Engineer: What surface does this minibinder cover on the translation elongation factor from Hexamita inflata?

The target sequence, possibly a single domain, is: MSKLVLSQQWRLCYAGVPQSKDEEAEYRKCFKSIGDFTSVQDFTEKFQFVERPSALPQKTGYCLMKNTILPMYEDEAHDNNGASRVRLTTGSPDQNDILWEKLVVGVLTGLFSHPSFTGIETRKNDRGEFCAVWMIGKQQVQDEGMKMLKEFLGVPEGFALSIQRQK

The starting binder is: SRVEKFVEMLPFLRKRIKTELRKKEYQELIEYALKTWSDSERKELFELAKEKGLYDDVEEVAKEL

A model of the two together, with the target as the first chain:
Amino acid sequence: MSKLVLSQQWRLCYAGVPQSKDEEAEYRKCFKSIGDFTSVQDFTEKFQFVERPSALPQKTGYCLMKNTILPMYEDEAHDNNGASRVRLTTGSPDQNDILWEKLVVGVLTGLFSHPSFTGIETRKNDRGEFCAVWMIGKQQVQDEGMKMLKEFLGVPEGFALSIQRQK
Amino acid sequence: SRVEKFVEMLPFLRKRIKTELRKKEYQELIEYALKTWSDSERKELFELAKEKGLYDDVEEVAKEL
């Protein structure tokens, strides 16, 4: 069986509840690798056993990031690289599950690809759940990434999609 | 190719359709590919989908375009 090789390694992590929100080192410890993927087949074989985000405990989540990048401003890939986070919220846990899966498919297949993107995450908090896309680069490069993201996401009928860039 | 990667993920996505909303998102991904890919990529999409038993899924979306 031929492997469909990804353009770079991706890592899927479970994001647990941080033991301390005041320290970078403690926040880094909340990320537990589920696996590194170099092919689509490797990903689909493992991802079928991964629970949908809505089934996760409160304050937990997932991230799917290039190489070993973490969804933190302090990560070496993000630090001093103009990093920003595009927060995506929906109207329900079911809509968030679907959004997460759409983002995953997009980045792995290349339907959604841009040099500014370092990865995606989802997490539950007290006010609900969200997805996010992490970006780096100069403002113009990130604006191109944002345009591509909006075109890929579209405005799905029945979705209460909200998009907010955070820096 | 990106067509091969996308088609490889389609069966995984197909299995997860439990609601009308998920079905719509599945179809929208196919629609996005059909609208933004080249003629040769669209042809490859139909060919690979046929090999995977998914030709009807792609064709159903295409006929609405």

Analyst: Two binder helices cover a largely helical surface and neighbouring loops. Target Val40, Phe47, Ile98, Val105 and Leu111 offer hydrophobic packing, while Glu101, Lys102 and Glu157 supply charge. All structures and outcomes here are computed, not measured. Each mutant is compared with the reference, the best design so far.

Engineer: Is there any binding penalty from Glu8Tyr, in the binder's first helix?

Analyst: None; the prediction is a large bonus. Glutamate lies against target Leu4, Val40 and Gln41. Tyrosine keeps those and adds Met1 and Thr44, so its broad ring probably covers this partly hydrophobic patch better. This mutant becomes the reference.

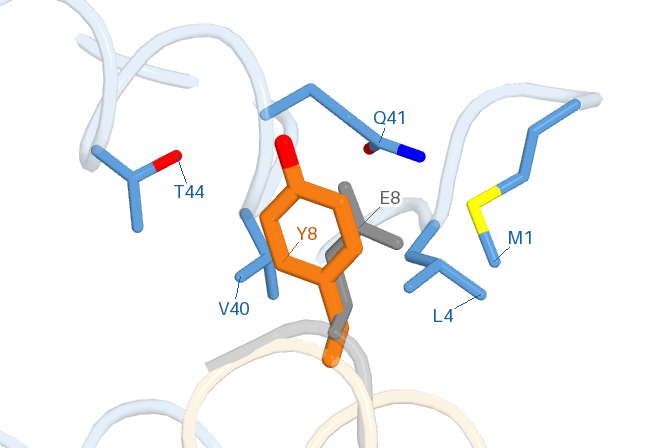
Glu8Tyr with target Met1, Leu4, Val40, Gln41 and Thr44, showing the old side chain in gray, the new in orange and target residues in blue. Throughout, dashed lines are the polar contacts of just the one model drawn; only those that persist from model to model count as bonds in the text.

Engineer: Is Lys5Ile, one turn away, favourable for binding?

Analyst: Yes, it is predicted to be favourable, and it carries forward. Isoleucine keeps target Val40 and Thr109 but gives up Leu4 and a hydrogen bond to the Val5 backbone. Binder Met9 trades target Thr109 for Leu108, and binder Tyr8 loses target Met1. A compact hydrophobe may suit this spot by avoiding burial of a charge.

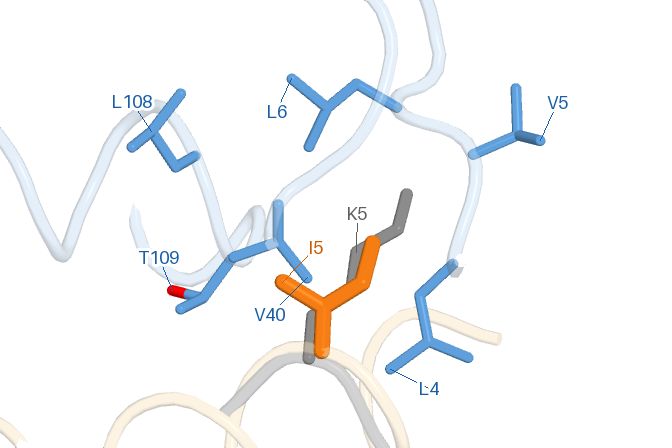
Lys5Ile with target Leu4, Val5, Val40 and Thr109.

Engineer: If the reference acquires Glu28Ile, in the second helix, which way does binding move?

Analyst: Probably nowhere; the prediction stays flat. Glutamate only grazes target Lys102, Pro156 and Glu157, and isoleucine just brushes Lys102, so little seems at stake. The reference keeps Glu28.

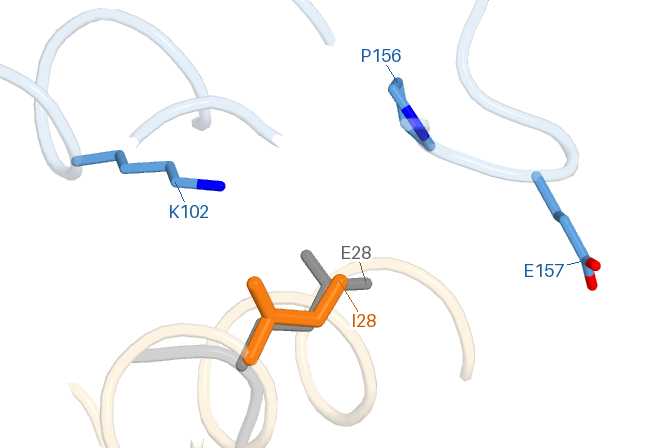
Glu28Ile with target Lys102, Pro156 and Glu157.

Engineer: Does the Phe12Ala mutant hold the target more tightly?

Analyst: Seemingly not; its modelled grip loosens greatly. The ring reaches from the first helix to target Phe47 and Gln48, whereas alanine makes no lasting contact. Lost aromatic packing is the likely cost, and Phe12 stays.

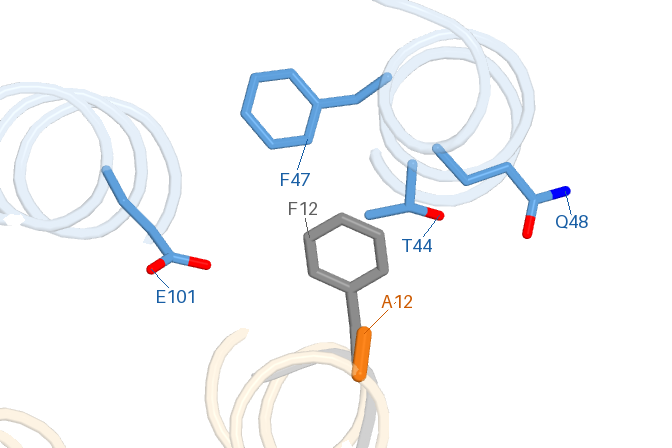
Phe12Ala with target Phe47 and Gln48.

Engineer: Does Glu4Tyr, early in the first helix, carry a penalty?

Analyst: Yes, a large predicted one, so it is dropped. Glutamate rests on target Leu4, but the mutant cannot be placed reliably, which leaves the structural cause uncertain.

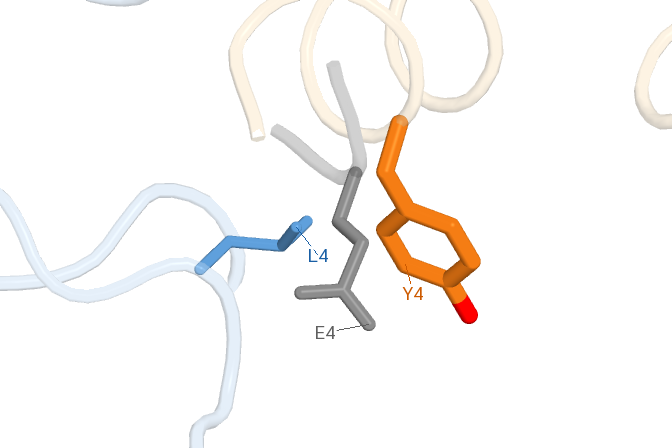
Glu4Tyr with target Leu4.

Engineer: Would you call Ile5Tyr a favourable mutation?

Analyst: No, it is computed to be strongly unfavourable, and Ile5 stays. Tyrosine retains target Val40 and Thr109, adds Leu4, Val5 and Leu6, and restores the Val5 backbone hydrogen bond. Binder Met9 also regains target Thr109. These gains don't explain the result, though the ring may be too bulky here.

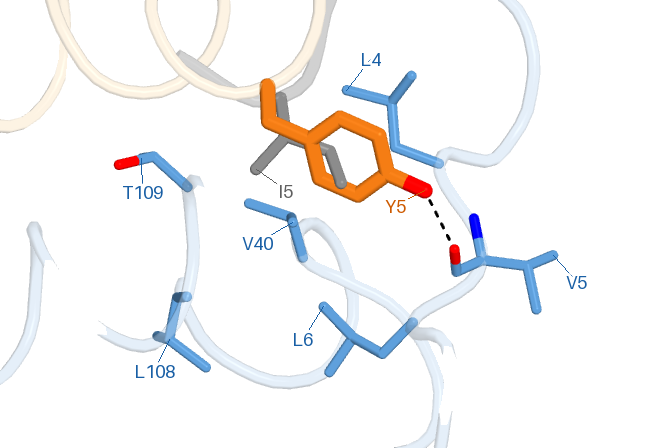
Ile5Tyr with target Leu4, Val5, Leu6, Val40 and Thr109.

Engineer: Suppose the reference takes Glu4Trp. Where does binding go?

Analyst: Sharply downward in the prediction, so Glu4 remains. Tryptophan meets target Lys3 instead of Leu4, while binder Phe12 picks up target Thr44. Both aromatics fare badly here, suggesting that glutamate's smaller size or negative charge matters.

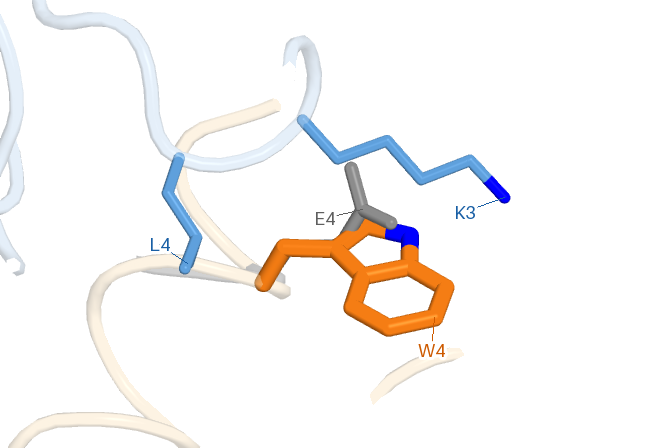
Glu4Trp with target Lys3 and Leu4.

Engineer: Does Arg16Tyr, further along that helix, tighten the hold?

Analyst: Apparently not; the predicted hold weakens. Arginine lies against target Glu101 and forms a salt bridge with it, while tyrosine finds no stable partner. Losing the charge pair plausibly explains the decline, and Arg16 is kept.

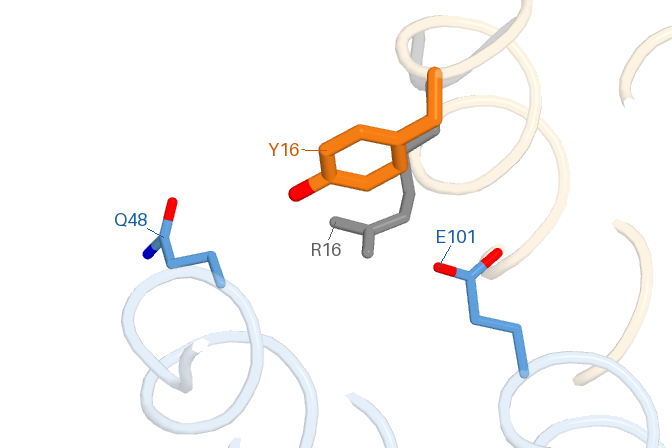
Arg16Tyr with target Gln48 and Glu101.

Engineer: Any binding cost from Glu25Met, in the second helix?

Analyst: None; a gain is predicted, and the mutation joins the reference. Glutamate contacts only target Ile98, while methionine also reaches Glu101 and Lys102. Its flexible, neutral chain probably fits along their carbon stems and may relieve repulsion from Glu101.

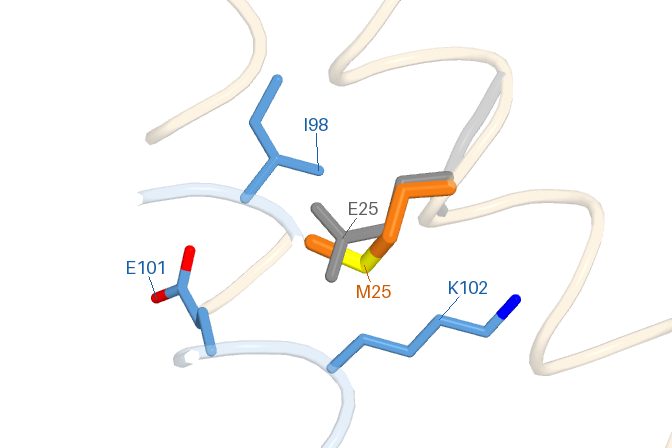
Glu25Met with target Ile98, Glu101 and Lys102.

Engineer: Is Lys24Arg, next door, a favourable change?

Analyst: It is predicted to be neutral. A salt bridge with target Glu157 gives way to a hydrogen bond with that residue's backbone, apparently an even trade. The reference keeps Lys24.

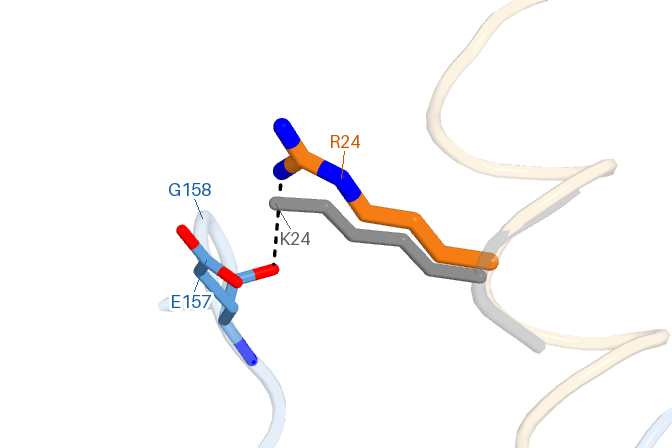
Lys24Arg with target Glu157 and Gly158.

Engineer: With Leu65Gln at the binder's tail, which direction would binding take?

Analyst: It is expected to stay level. Neither side chain has a lasting contact with the target, and the mutation is left out.

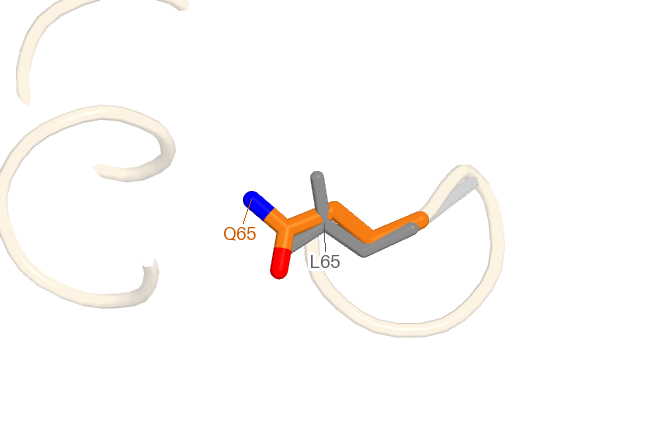
Leu65Gln, with no target residue near enough to draw.

Engineer: Does the Arg2Lys mutant grip more firmly?

Analyst: Seemingly not; its computed grip is similar. At the start of the first helix, arginine skims target Thr109 and Gly110, and lysine skims only Thr109. The position looks peripheral, and Arg2 stays.

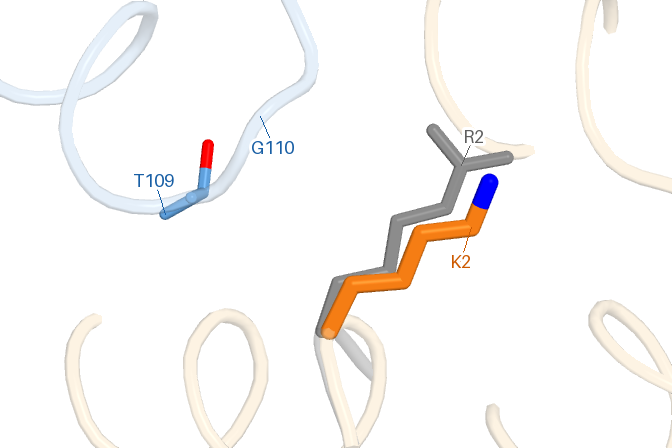
Arg2Lys with target Thr109 and Gly110.

Engineer: Is there a penalty for Arg22Ser, in the second helix?

Analyst: None is predicted, and no bonus either, so the reference stands. Serine keeps target Ile98 but loses the salt bridge to Glu101, while binder Phe12 gains target Thr44. The bridge may be dispensable because binder Arg16 pairs with the same glutamate.

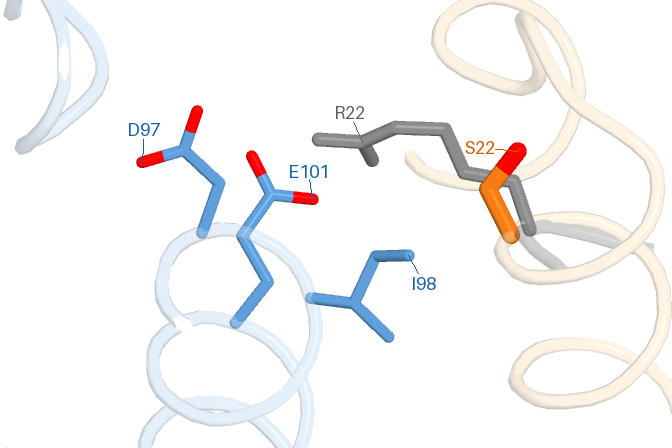
Arg22Ser with target Asp97, Ile98 and Glu101.

Engineer: Does Glu28Asp favour binding?

Analyst: It is modelled as neither helpful nor harmful, and Glu28 stays. In the current reference, this glutamate bridges to target Lys102 and rests on Pro156. The shorter aspartate only brushes Lys102, and binder Lys24 loses its bridge to target Glu157. Those charge pairs seem to contribute little, perhaps because water competes for them.

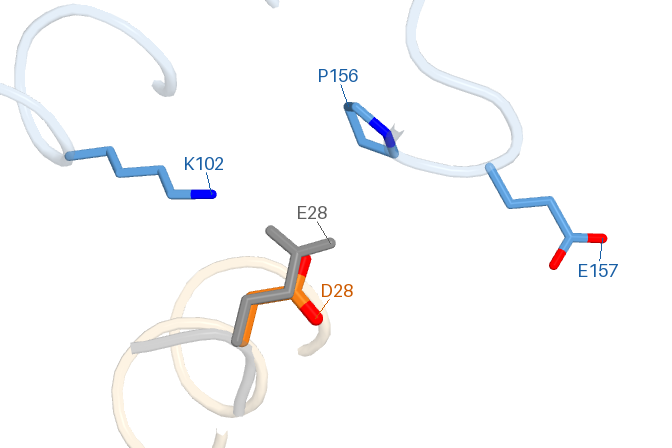
Glu28Asp with target Lys102, Pro156 and Glu157.

Engineer: If the second helix acquires Leu21Arg, how does binding shift?

Analyst: Hardly at all in the prediction, so Leu21 remains. Arginine preserves the contact with target Ile98 and adds Gln95, a salt bridge to Asp94 and a hydrogen bond to the Gly158 backbone. The cost of ordering and desolvating arginine may cancel these gains.

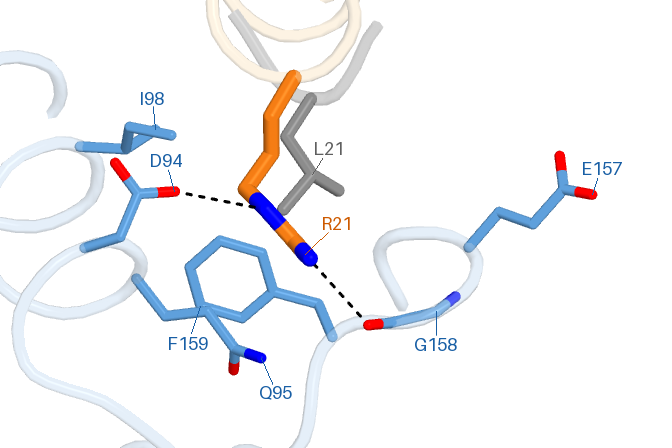
Leu21Arg with target Asp94, Gln95, Ile98 and Gly158.

Engineer: Does the Arg22Lys mutant hold on more tightly?

Analyst: Its predicted hold is much the same, and it is not adopted. Lysine keeps target Ile98 and the Glu101 bridge. Binder Tyr8 gains a hydrogen bond to target Thr44, which binder Phe12 now touches, while binder Arg16 loses its packing against target Glu101. As with serine, the position appears tolerant.

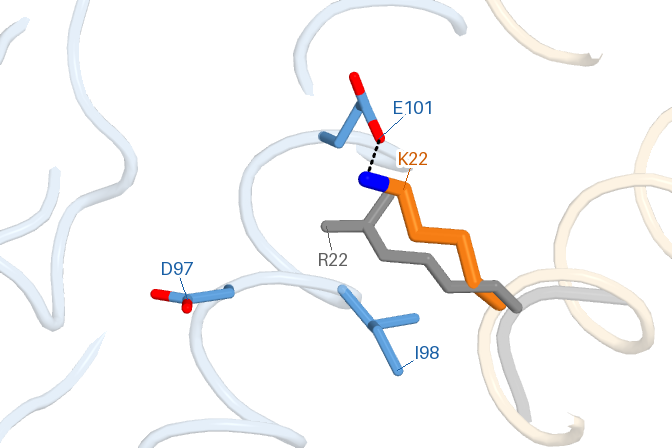
Arg22Lys with target Asp97, Ile98 and Glu101.

Engineer: Any binding penalty from Tyr8Leu?

Analyst: Yes, a penalty is predicted, so Tyr8 stays. Leucine keeps target Leu4 but loses Val40, Gln41 and Thr44. Packing shifts at binder Ile5, Met9 and Phe12, and binder Lys24 loses its salt bridge. Hydrophobicity alone seems insufficient without the ring's reach.

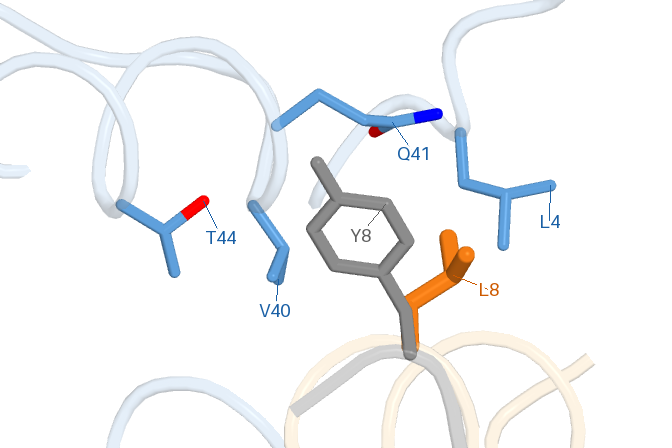
Tyr8Leu with target Leu4, Val40, Gln41 and Thr44.

Engineer: Is Tyr8Phe favourable?

Analyst: It is neutral in the prediction, leaving the reference unchanged. Phenylalanine covers target Leu4, Val40, Gln41 and Thr44 just as tyrosine does, suggesting that the ring matters and the hydroxyl is optional.

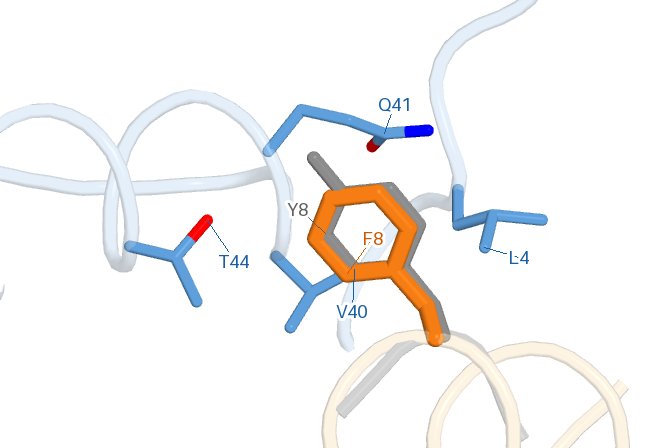
Tyr8Phe with target Leu4, Val40, Gln41 and Thr44.

Engineer: Which design comes out best overall?

Analyst: The one carrying Lys5Ile, Glu8Tyr and Glu25Met. It is predicted to bind far better than the start, with a confidently modelled interface.

Its sequence is: SRVEIFVYMLPFLRKRIKTELRKKMYQELIEYALKTWSDSERKELFELAKEKGLYDDVEEVAKEL

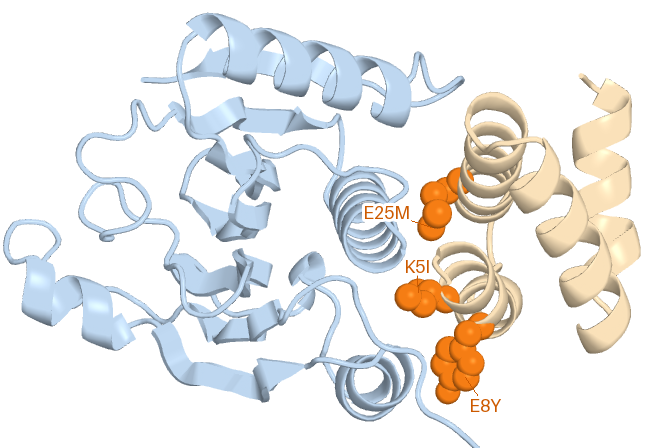
The final complex, with the target pale blue, the binder pale orange and the side chains changed from the start as orange spheres.

Engineer: What does this target want from a binder?

Analyst: On the first helix, the predictions favour a compact hydrophobe at position 5 against target Val40 and Thr109, an aromatic ring at 8 spanning target Leu4, Val40, Gln41 and Thr44, another at 12 against target Phe47, and arginine at 16 for target Glu101. On the second, they favour methionine at 25 beside target Ile98. Binder Phe6, Met9, Leu13, Leu29, Tyr32 and Trp37 supply further modelled packing, though no mutant tests them.

The predictions argue against large aromatics at binder positions 4 and 5, removing the rings at 8 or 12, and giving up the charge pair at 16. The substitutions at 2, 21, 22, 24, 28 and 65 make little difference, and extra contacts alone do not ensure better predicted binding.